Designing a nanobody against a stress-response A/B barrel protein

The target is a stress-response A/B barrel domain-containing protein from Sulfoacidibacillus, possibly a single domain of it: MVEHVVLIKWKADVSEAEKQHLLESLKALRDQIEGIQELRVGHNFSARSLGYDAGLVVTFADVESLSSYGPHPLHQKVAVRLNQAADLLALDFHPL

The starting nanobody, numbered sequentially like the target, is: EVQLVESGGGLVQAGGSLRLSCVASGITVSDNDFAWYRQPPGNERDWVATIYGDQTYYADSVKGRFTVSRDNAKNTLYLQMNSLEPEDTATYYCWDWDDFIWGQGTLVTVSS

A model of the two together, with the target as the first chain:
């Protein structure tokens, strides 16, 4: 099992409409890409978050499934646009 | 501008070895995560290997035969391919996890 975690810090010139569109596009991937076991995206409500505004958690069976997800055309379309709109921090781990 | 350029492909006989290179520009290889994929003729692109920091992962079909590594001084990612088989024939691509960028590919042909 692999947990793929992405923290999202929006750049200053990104509209609220664009933020909402990108988060909804991420949420929609759950049903569009085989190999996703779970996908959750949401807004941060903590103050101790170093300015990160949102979070994504995606669960995969293994590194092979994560490796298929990364360049998947539907993910790549969202990810490129997200990377332009935000500073991203990614963390990947095997649950203990 | 972020670019990845693969090289080192060619024709090799079964049982032989090749080392592929992926030279990065616009990014630092030590700071990013990368993967190798391959596209056999007439087929979809398959995952081969991934390097996450100091960790490496391999598809079952290449375990024990292929090794991914970094050369930070040359800003280059390598794929060492040993004990090559005809089914390893494909165009090989490197991929940058952080910027979502592909290289243009290098063709490997393994003859029997």
């Amino acid at each position: 099992m692999v947990e793929h975690v992405v923290l999202i810090k929006w750049k200053a010139d990104v509209s609220e409409a664009e933020k909402q569109h990108l988060l909804e596009s991420l949420k929609a991937l759950r049903d569009q890409i085989e190999g996703i076991q779970e996908l959750r995206v949401g807004h941060n409500f903590s103050a101790r978050s170093l300015g990160y505004d949102a979070g994504l958690v995606v669960t995969f069976a293994d590194v092979e499934s994560l490796s298929s997800y990364g360049p998947h055309p539907l993910h790549q379309k969202v990810a490129v646009r997200l990377n332009q709109a935000a500073d991203l921090l990614a963390l990947d781990f095997h649950p203990l | 501008e972020v670019q990845l350029v693969e090289s080192g492909g060619g024709l090799v006989q079964a049982g032989g070895s090749l080392r592929l290179s992926c030279v990065a520009s616009g990014i630092t290889v030590s700071d990013n995560d990368f993967a190798w994929y391959r596209q056999p003729p007439g087929n979809e692109r398959d995952w081969v290997a991934t390097i996450y920091g100091d960790q490496t992962y391999y598809a079952d079909s290449v375990k024990g035969r292929f090794t991914v590594s970094r050369d930070n001084a040359k800003n280059t990612l390598y794929l060492q391919m040993n004990s090559l088989e005809p089914e390893d024939t494909a165009t090989y691509y490197c991929w940058d996890w952080d910027d979502f960028i592909w290289g243009q590919g290098t063709l490997v042909t393994v003859s029997s």

All structures and effects described here are computed, and none is measured in an experiment.

What happens when the binder's tyrosine 57, in CDR2, changes to phenylalanine? Prediction: the swap is advantageous and enters the parent sequence, the best design so far. Both rings rest against the target's Val63, but removing the hydroxyl costs a hydrogen bond to its His94. That bond appears dispensable, and a fully nonpolar ring may suit the valine better.

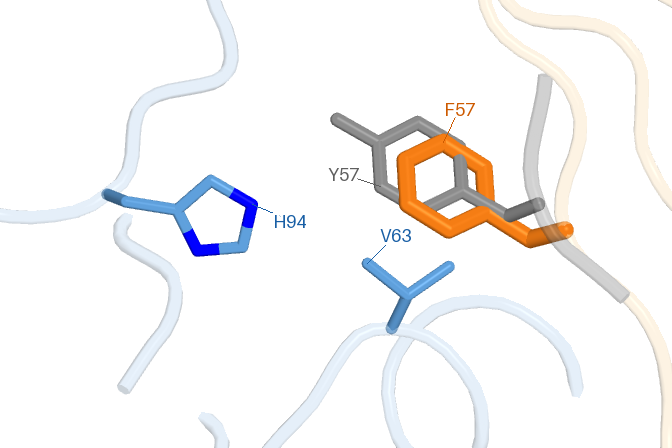
Tyrosine 57 to phenylalanine near the target's Val63 and His94, with the old side chain in gray, the new in orange and target residues in blue. Dashes in these pictures mark polar contacts in a single prediction; only those that persist from model to model count as bonds in the text.

How does phenylalanine 100 to tyrosine, in CDR3, fare? Prediction: the variant is a poorer binder and is set aside. Phe100 lies against the target's His75, Ala79, Val80 and Asn83, and its backbone hydrogen-bonds to Gln76. Tyrosine retains only His75 and Ala79, suggesting that the hydroxyl fits this partly nonpolar patch badly.

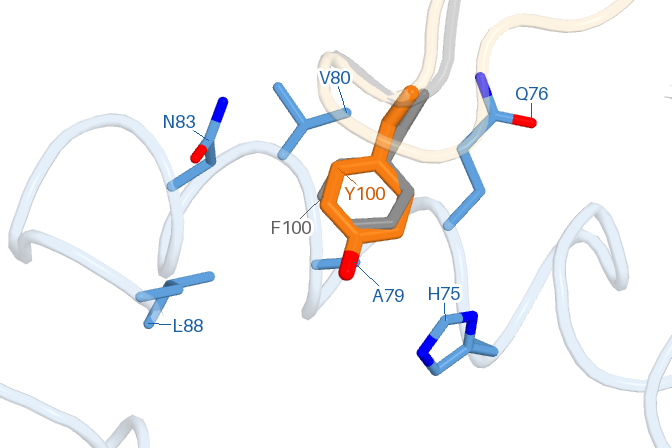
Phenylalanine 100 to tyrosine among the target's His75, Gln76, Ala79, Val80 and Asn83.

What about tryptophan 97 to leucine, also in CDR3? Prediction: this is severely damaging, so Trp97 stays. Tryptophan covers the target's Leu66 and Gly70, whereas the leucine variant cannot be placed reliably on the target. Glycine leaves the helix backbone exposed, and a broad, flat ring probably covers it better than a smaller, branched side chain.

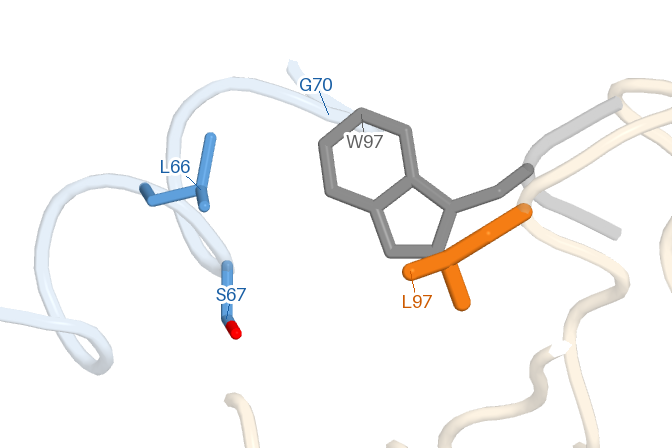
Tryptophan 97 to leucine beside the target's Leu66, Ser67 and Gly70.

What does phenylalanine 100 to arginine do? Prediction: it makes a much poorer binder and is discarded. The ring's fit against the target helix around Ala79 gives way to an uncertain binding arrangement. A flexible, charged side chain is probably ill suited to a patch with no acidic partner.

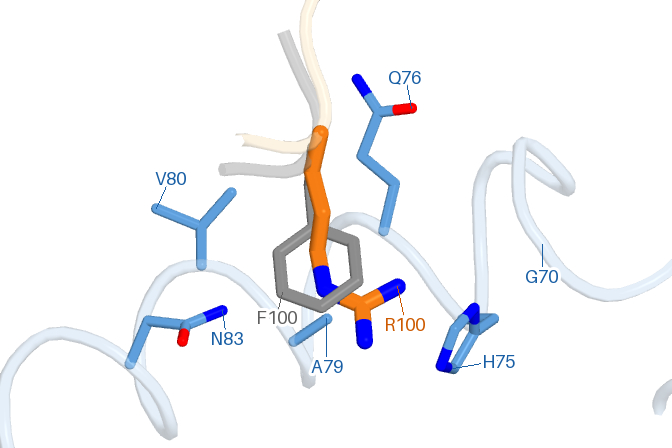
Phenylalanine 100 to arginine near the target's His75, Gln76, Ala79, Val80 and Asn83.

And aspartate 99 to glutamate, next door in CDR3? Prediction: the swap is tolerated, with no clear gain, and the parent sequence is unchanged. Aspartate only grazes the target's Asn83, and glutamate brushes both Val80 and Asn83. Keeping the charge at such a lightly engaged position may explain the similar result.

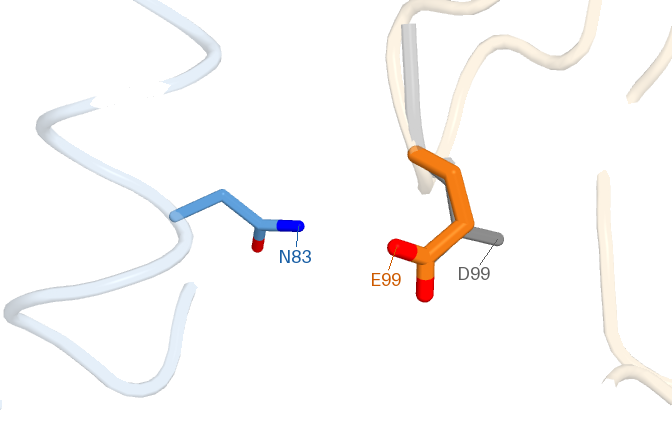
Aspartate 99 to glutamate beside the target's Asn83.

How does the interface respond to tryptophan 95 to tyrosine in CDR3? Prediction: the change is damaging and is not kept. Both rings sit on the target's Gly70 and Pro71, but tyrosine trades a hydrogen bond to Gln76 for one to the Gly70 backbone. Although the binder's Trp97 gains contact with the target's Ser67, the larger ring and its bond to Gln76 seem more valuable.

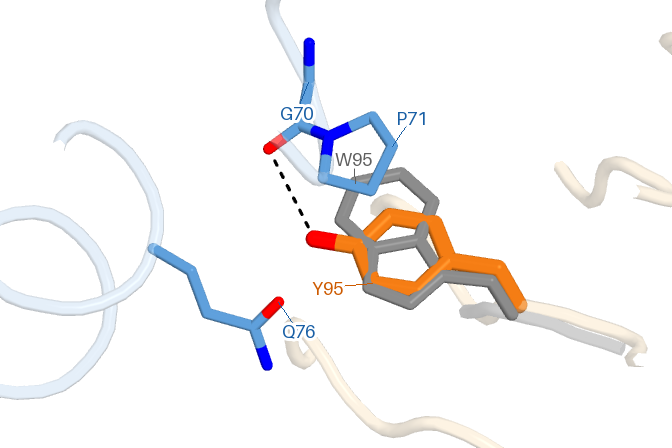
Tryptophan 95 to tyrosine with the target's Gly70, Pro71 and Gln76.

What follows from threonine 50 to asparagine in CDR2? Prediction: a better binder results, and Asn50 joins the parent sequence. Either residue hydrogen-bonds to the target's Ser67, so the contacts alone do not explain the gain. The amide, which can both donate and accept hydrogen bonds, may meet the serine at a better angle.

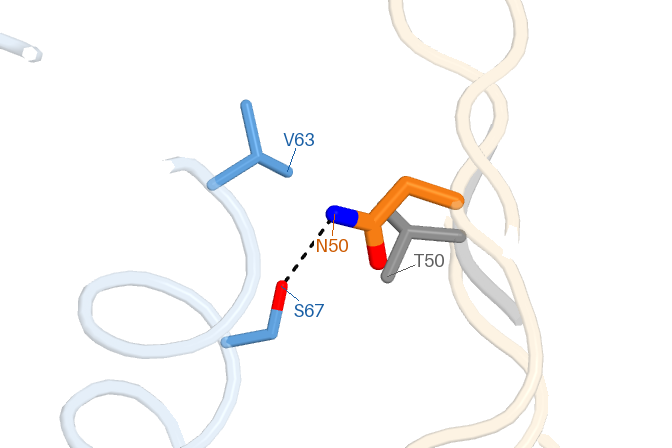
Threonine 50 to asparagine near the target's Val63 and Ser67.

With Asn50 in place, what is the effect of phenylalanine 100 to tyrosine? Prediction: it is strongly damaging, and Phe100 remains. Tyrosine keeps the backbone hydrogen bond to the target's Gln76 and the contacts with Ala79 and Asn83, but loses His75. The hydroxyl may shift the ring, though that one loss hardly explains so large a drop.

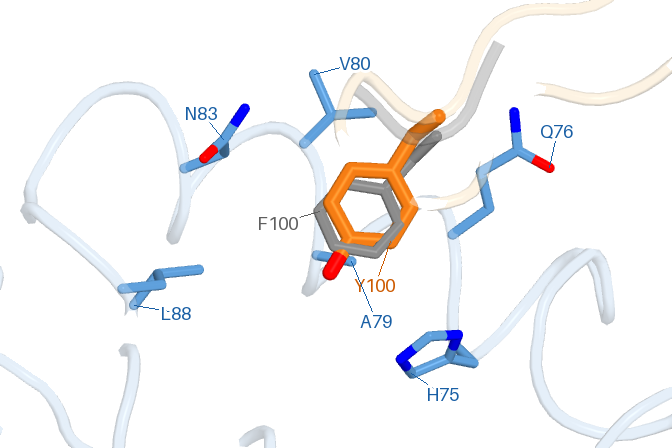
Phenylalanine 100 to tyrosine in the Asn50 design, with the target's His75, Gln76, Ala79, Val80 and Asn83.

What comes of aspartate 98 to arginine in CDR3? Prediction: the charge reversal is advantageous and is carried forward. Both residues bond to the target's Asn83 through their own backbone, and the contact changes lie elsewhere. The binder's Tyr52 gains contact with the target's Val63 and a hydrogen bond to Ser67, while the binder's Trp95 bonds to Gln76. Meanwhile, framework residue Tyr37 loses packing against the target's Ser67, and framework residue Trp47 loses its Val63 contact and Ser67 hydrogen bond. The benefit may be indirect, through loop shape or overall charge.

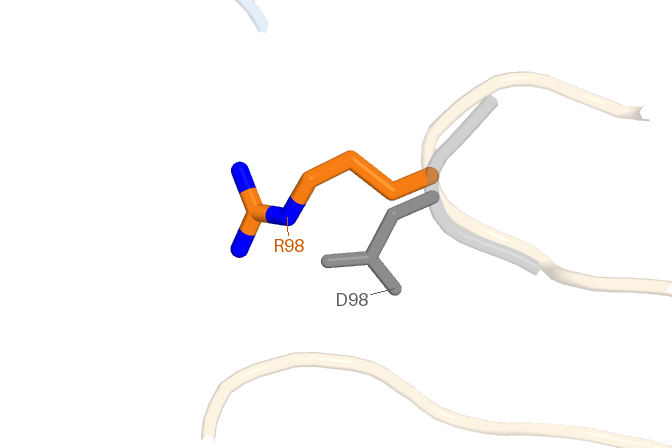
Aspartate 98 to arginine, with no target residue close enough to be drawn.

Now that the parent sequence carries Arg98, how does phenylalanine 100 to tyrosine perform? Prediction: this is a poorer binder, so the swap is dropped. Tyrosine preserves contact with the target's His75, Ala79 and Val80 and the backbone bond to Gln76, but leaves Asn83. In each setting it loses part of the patch, which points to a preference for the unsubstituted ring.

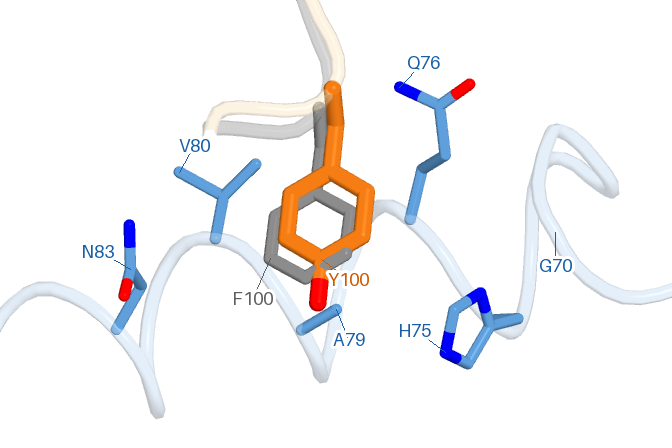
Phenylalanine 100 to tyrosine in the Arg98 design, with the target's His75, Gln76, Ala79, Val80 and Asn83.

Where does asparagine 50 to leucine lead? Prediction: to a far poorer binder, and Asn50 is retained. Leucine is similar in size but cannot hydrogen-bond to the target's Ser67, and only skims it and Val63. Despite some new packing elsewhere, the binder's Tyr52 also loses its hold on those two residues, and its Trp97 leaves the target's His4. Ser67 apparently needs a polar partner here.

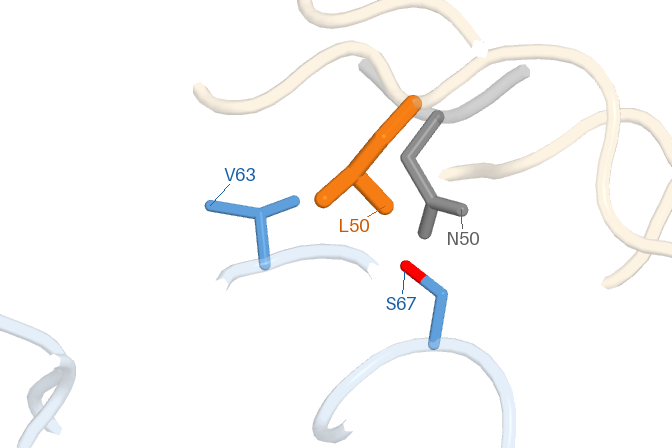
Asparagine 50 to leucine next to the target's Val63 and Ser67.

What if the swap is aspartate 99 to arginine? Prediction: it is damaging and goes no further. In the current parent sequence, Asp99 hydrogen-bonds to the target's Asn83, which arginine scarcely reaches. The binder's Trp47 gains a bond to the target's Ser67, but Tyr52 loses its own, along with its Val63 contact, and Trp97 slips off His4. A short carboxylate seems better suited to the Asn83 amide.

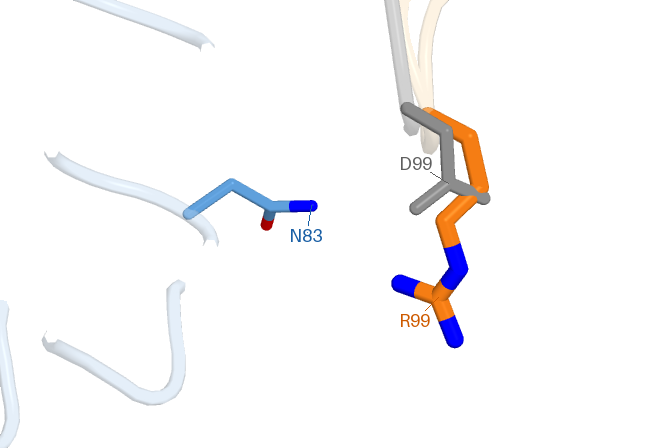
Aspartate 99 to arginine beside the target's Asn83.

How about arginine 98 to glutamine? Prediction: the swap is highly damaging, leaving Arg98 in place. The backbone bond to the target's Asn83 survives, so the contacts offer no explanation. Arginine outperforms both an acidic and a neutral residue here, hinting that its positive charge or its length matters.

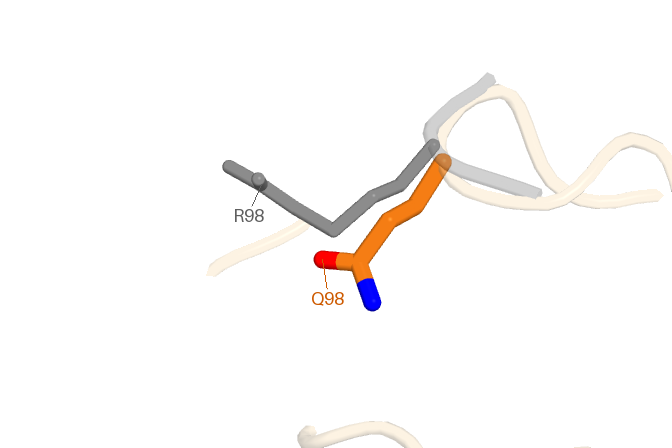
Arginine 98 to glutamine, with no target residue near enough to show.

What is the result of aspartate 99 to threonine? Prediction: a poorer binder emerges, and the parent sequence stands. The hydrogen bond to the target's Asn83 dwindles to a faint touch. Threonine is polar but shorter and uncharged, and like arginine it seems unable to replace the carboxylate.

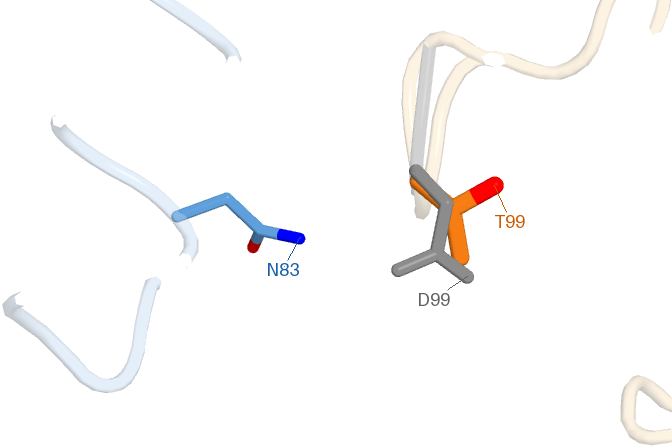
Aspartate 99 to threonine near the target's Asn83.

What happens with tyrosine 52 to glutamate in CDR2? Prediction: the effect is severely damaging, and Tyr52 is kept. Tyrosine both covers the target's Val63 and Leu66 and hydrogen-bonds to Ser67. With glutamate, no dependable complex is modelled. Losing the ring and placing a negative charge by nonpolar residues, near the target's Asp92, could both contribute.

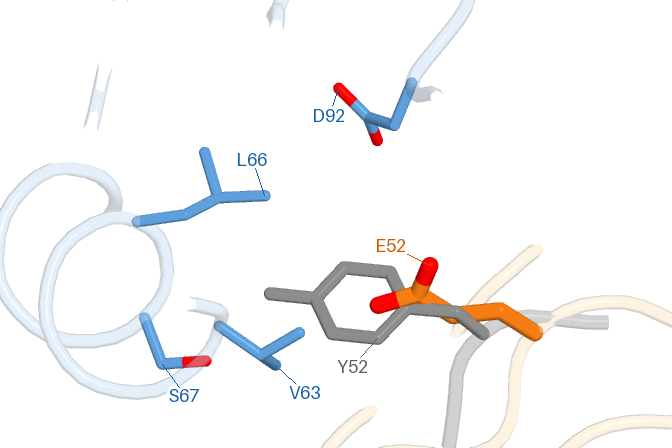
Tyrosine 52 to glutamate with the target's Val63, Leu66, Ser67 and Asp92.

How does phenylalanine 57 to asparagine turn out? Prediction: it gives a much poorer binder and is not adopted. Asparagine still meets the target's Val63, but the binder's Tyr52 loses Val63 and Leu66, and its Asp99 loses the bond to Asn83. A new bond from the binder's Trp47 to Ser67 does not compensate. The ring at 57 may help hold Tyr52 in position.

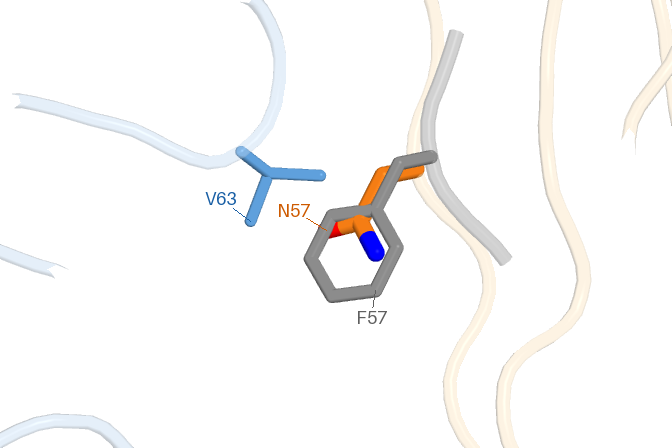
Phenylalanine 57 to asparagine against the target's Val63.

What does tryptophan 95 to histidine bring? Prediction: this is very damaging, so Trp95 stays. Tryptophan spans the target's Gly70, Pro71 and Gln76 and hydrogen-bonds to the last, whereas histidine merely brushes Pro71. The binder's Trp97 shifts from His4 toward Ser67 on the target, and its Tyr52 and Arg98 lose their hydrogen bonds. Together with the tyrosine result, this suggests that ring size matters.

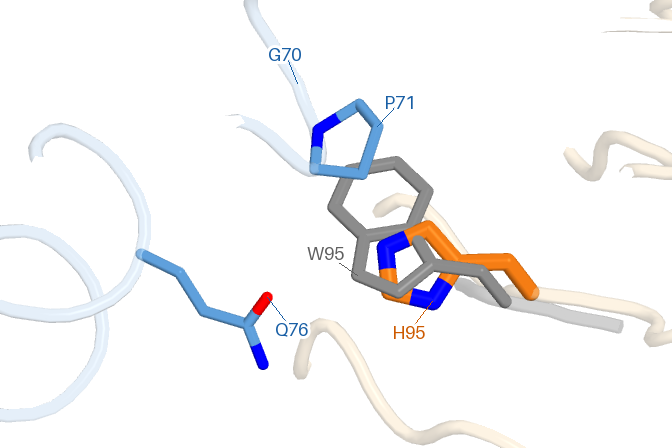
Tryptophan 95 to histidine with the target's Gly70, Pro71 and Gln76.

The best design combines tyrosine 57 to phenylalanine, threonine 50 to asparagine and aspartate 98 to arginine. It has a confidently modelled interface and is a far better predicted binder than the starting nanobody.

Its sequence is: EVQLVESGGGLVQAGGSLRLSCVASGITVSDNDFAWYRQPPGNERDWVANIYGDQTFYADSVKGRFTVSRDNAKNTLYLQMNSLEPEDTATYYCWDWRDFIWGQGTLVTVSS

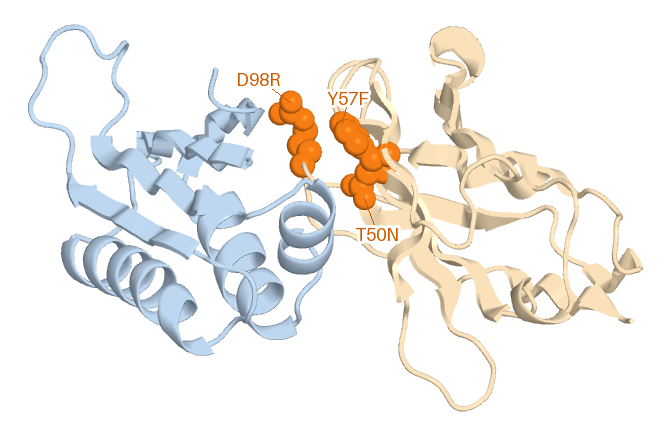
The final complex, with the target in pale blue, the binder in pale orange and the changed side chains as orange spheres.

Against this largely helical site, the predictions favor aromatic cover with well-placed polar partners. In the binder's CDR3, they favor Trp95 over the target's Gly70, Pro71 and Gln76, Trp97 over its Leu66 and Gly70, and Phe100 along its helix from His75 to Asn83. In CDR2, they favor Phe57 and Tyr52 around the target's Val63, with Asn50 and the Tyr52 hydroxyl bonding to its Ser67. Arginine is preferred at binder position 98, for unclear reasons, and an acidic side chain at 99. The binder's framework residues Tyr37, Trp47 and Trp102 also make contact but remain untested, as does its Asp33, which sits near the like-charged target Asp92.

The predictions argue against shrinking either CDR3 tryptophan, adding a hydroxyl at 100, replacing the rings at 52, 57 or 100 with polar or charged side chains, and giving up the hydrogen-bonding group at 50.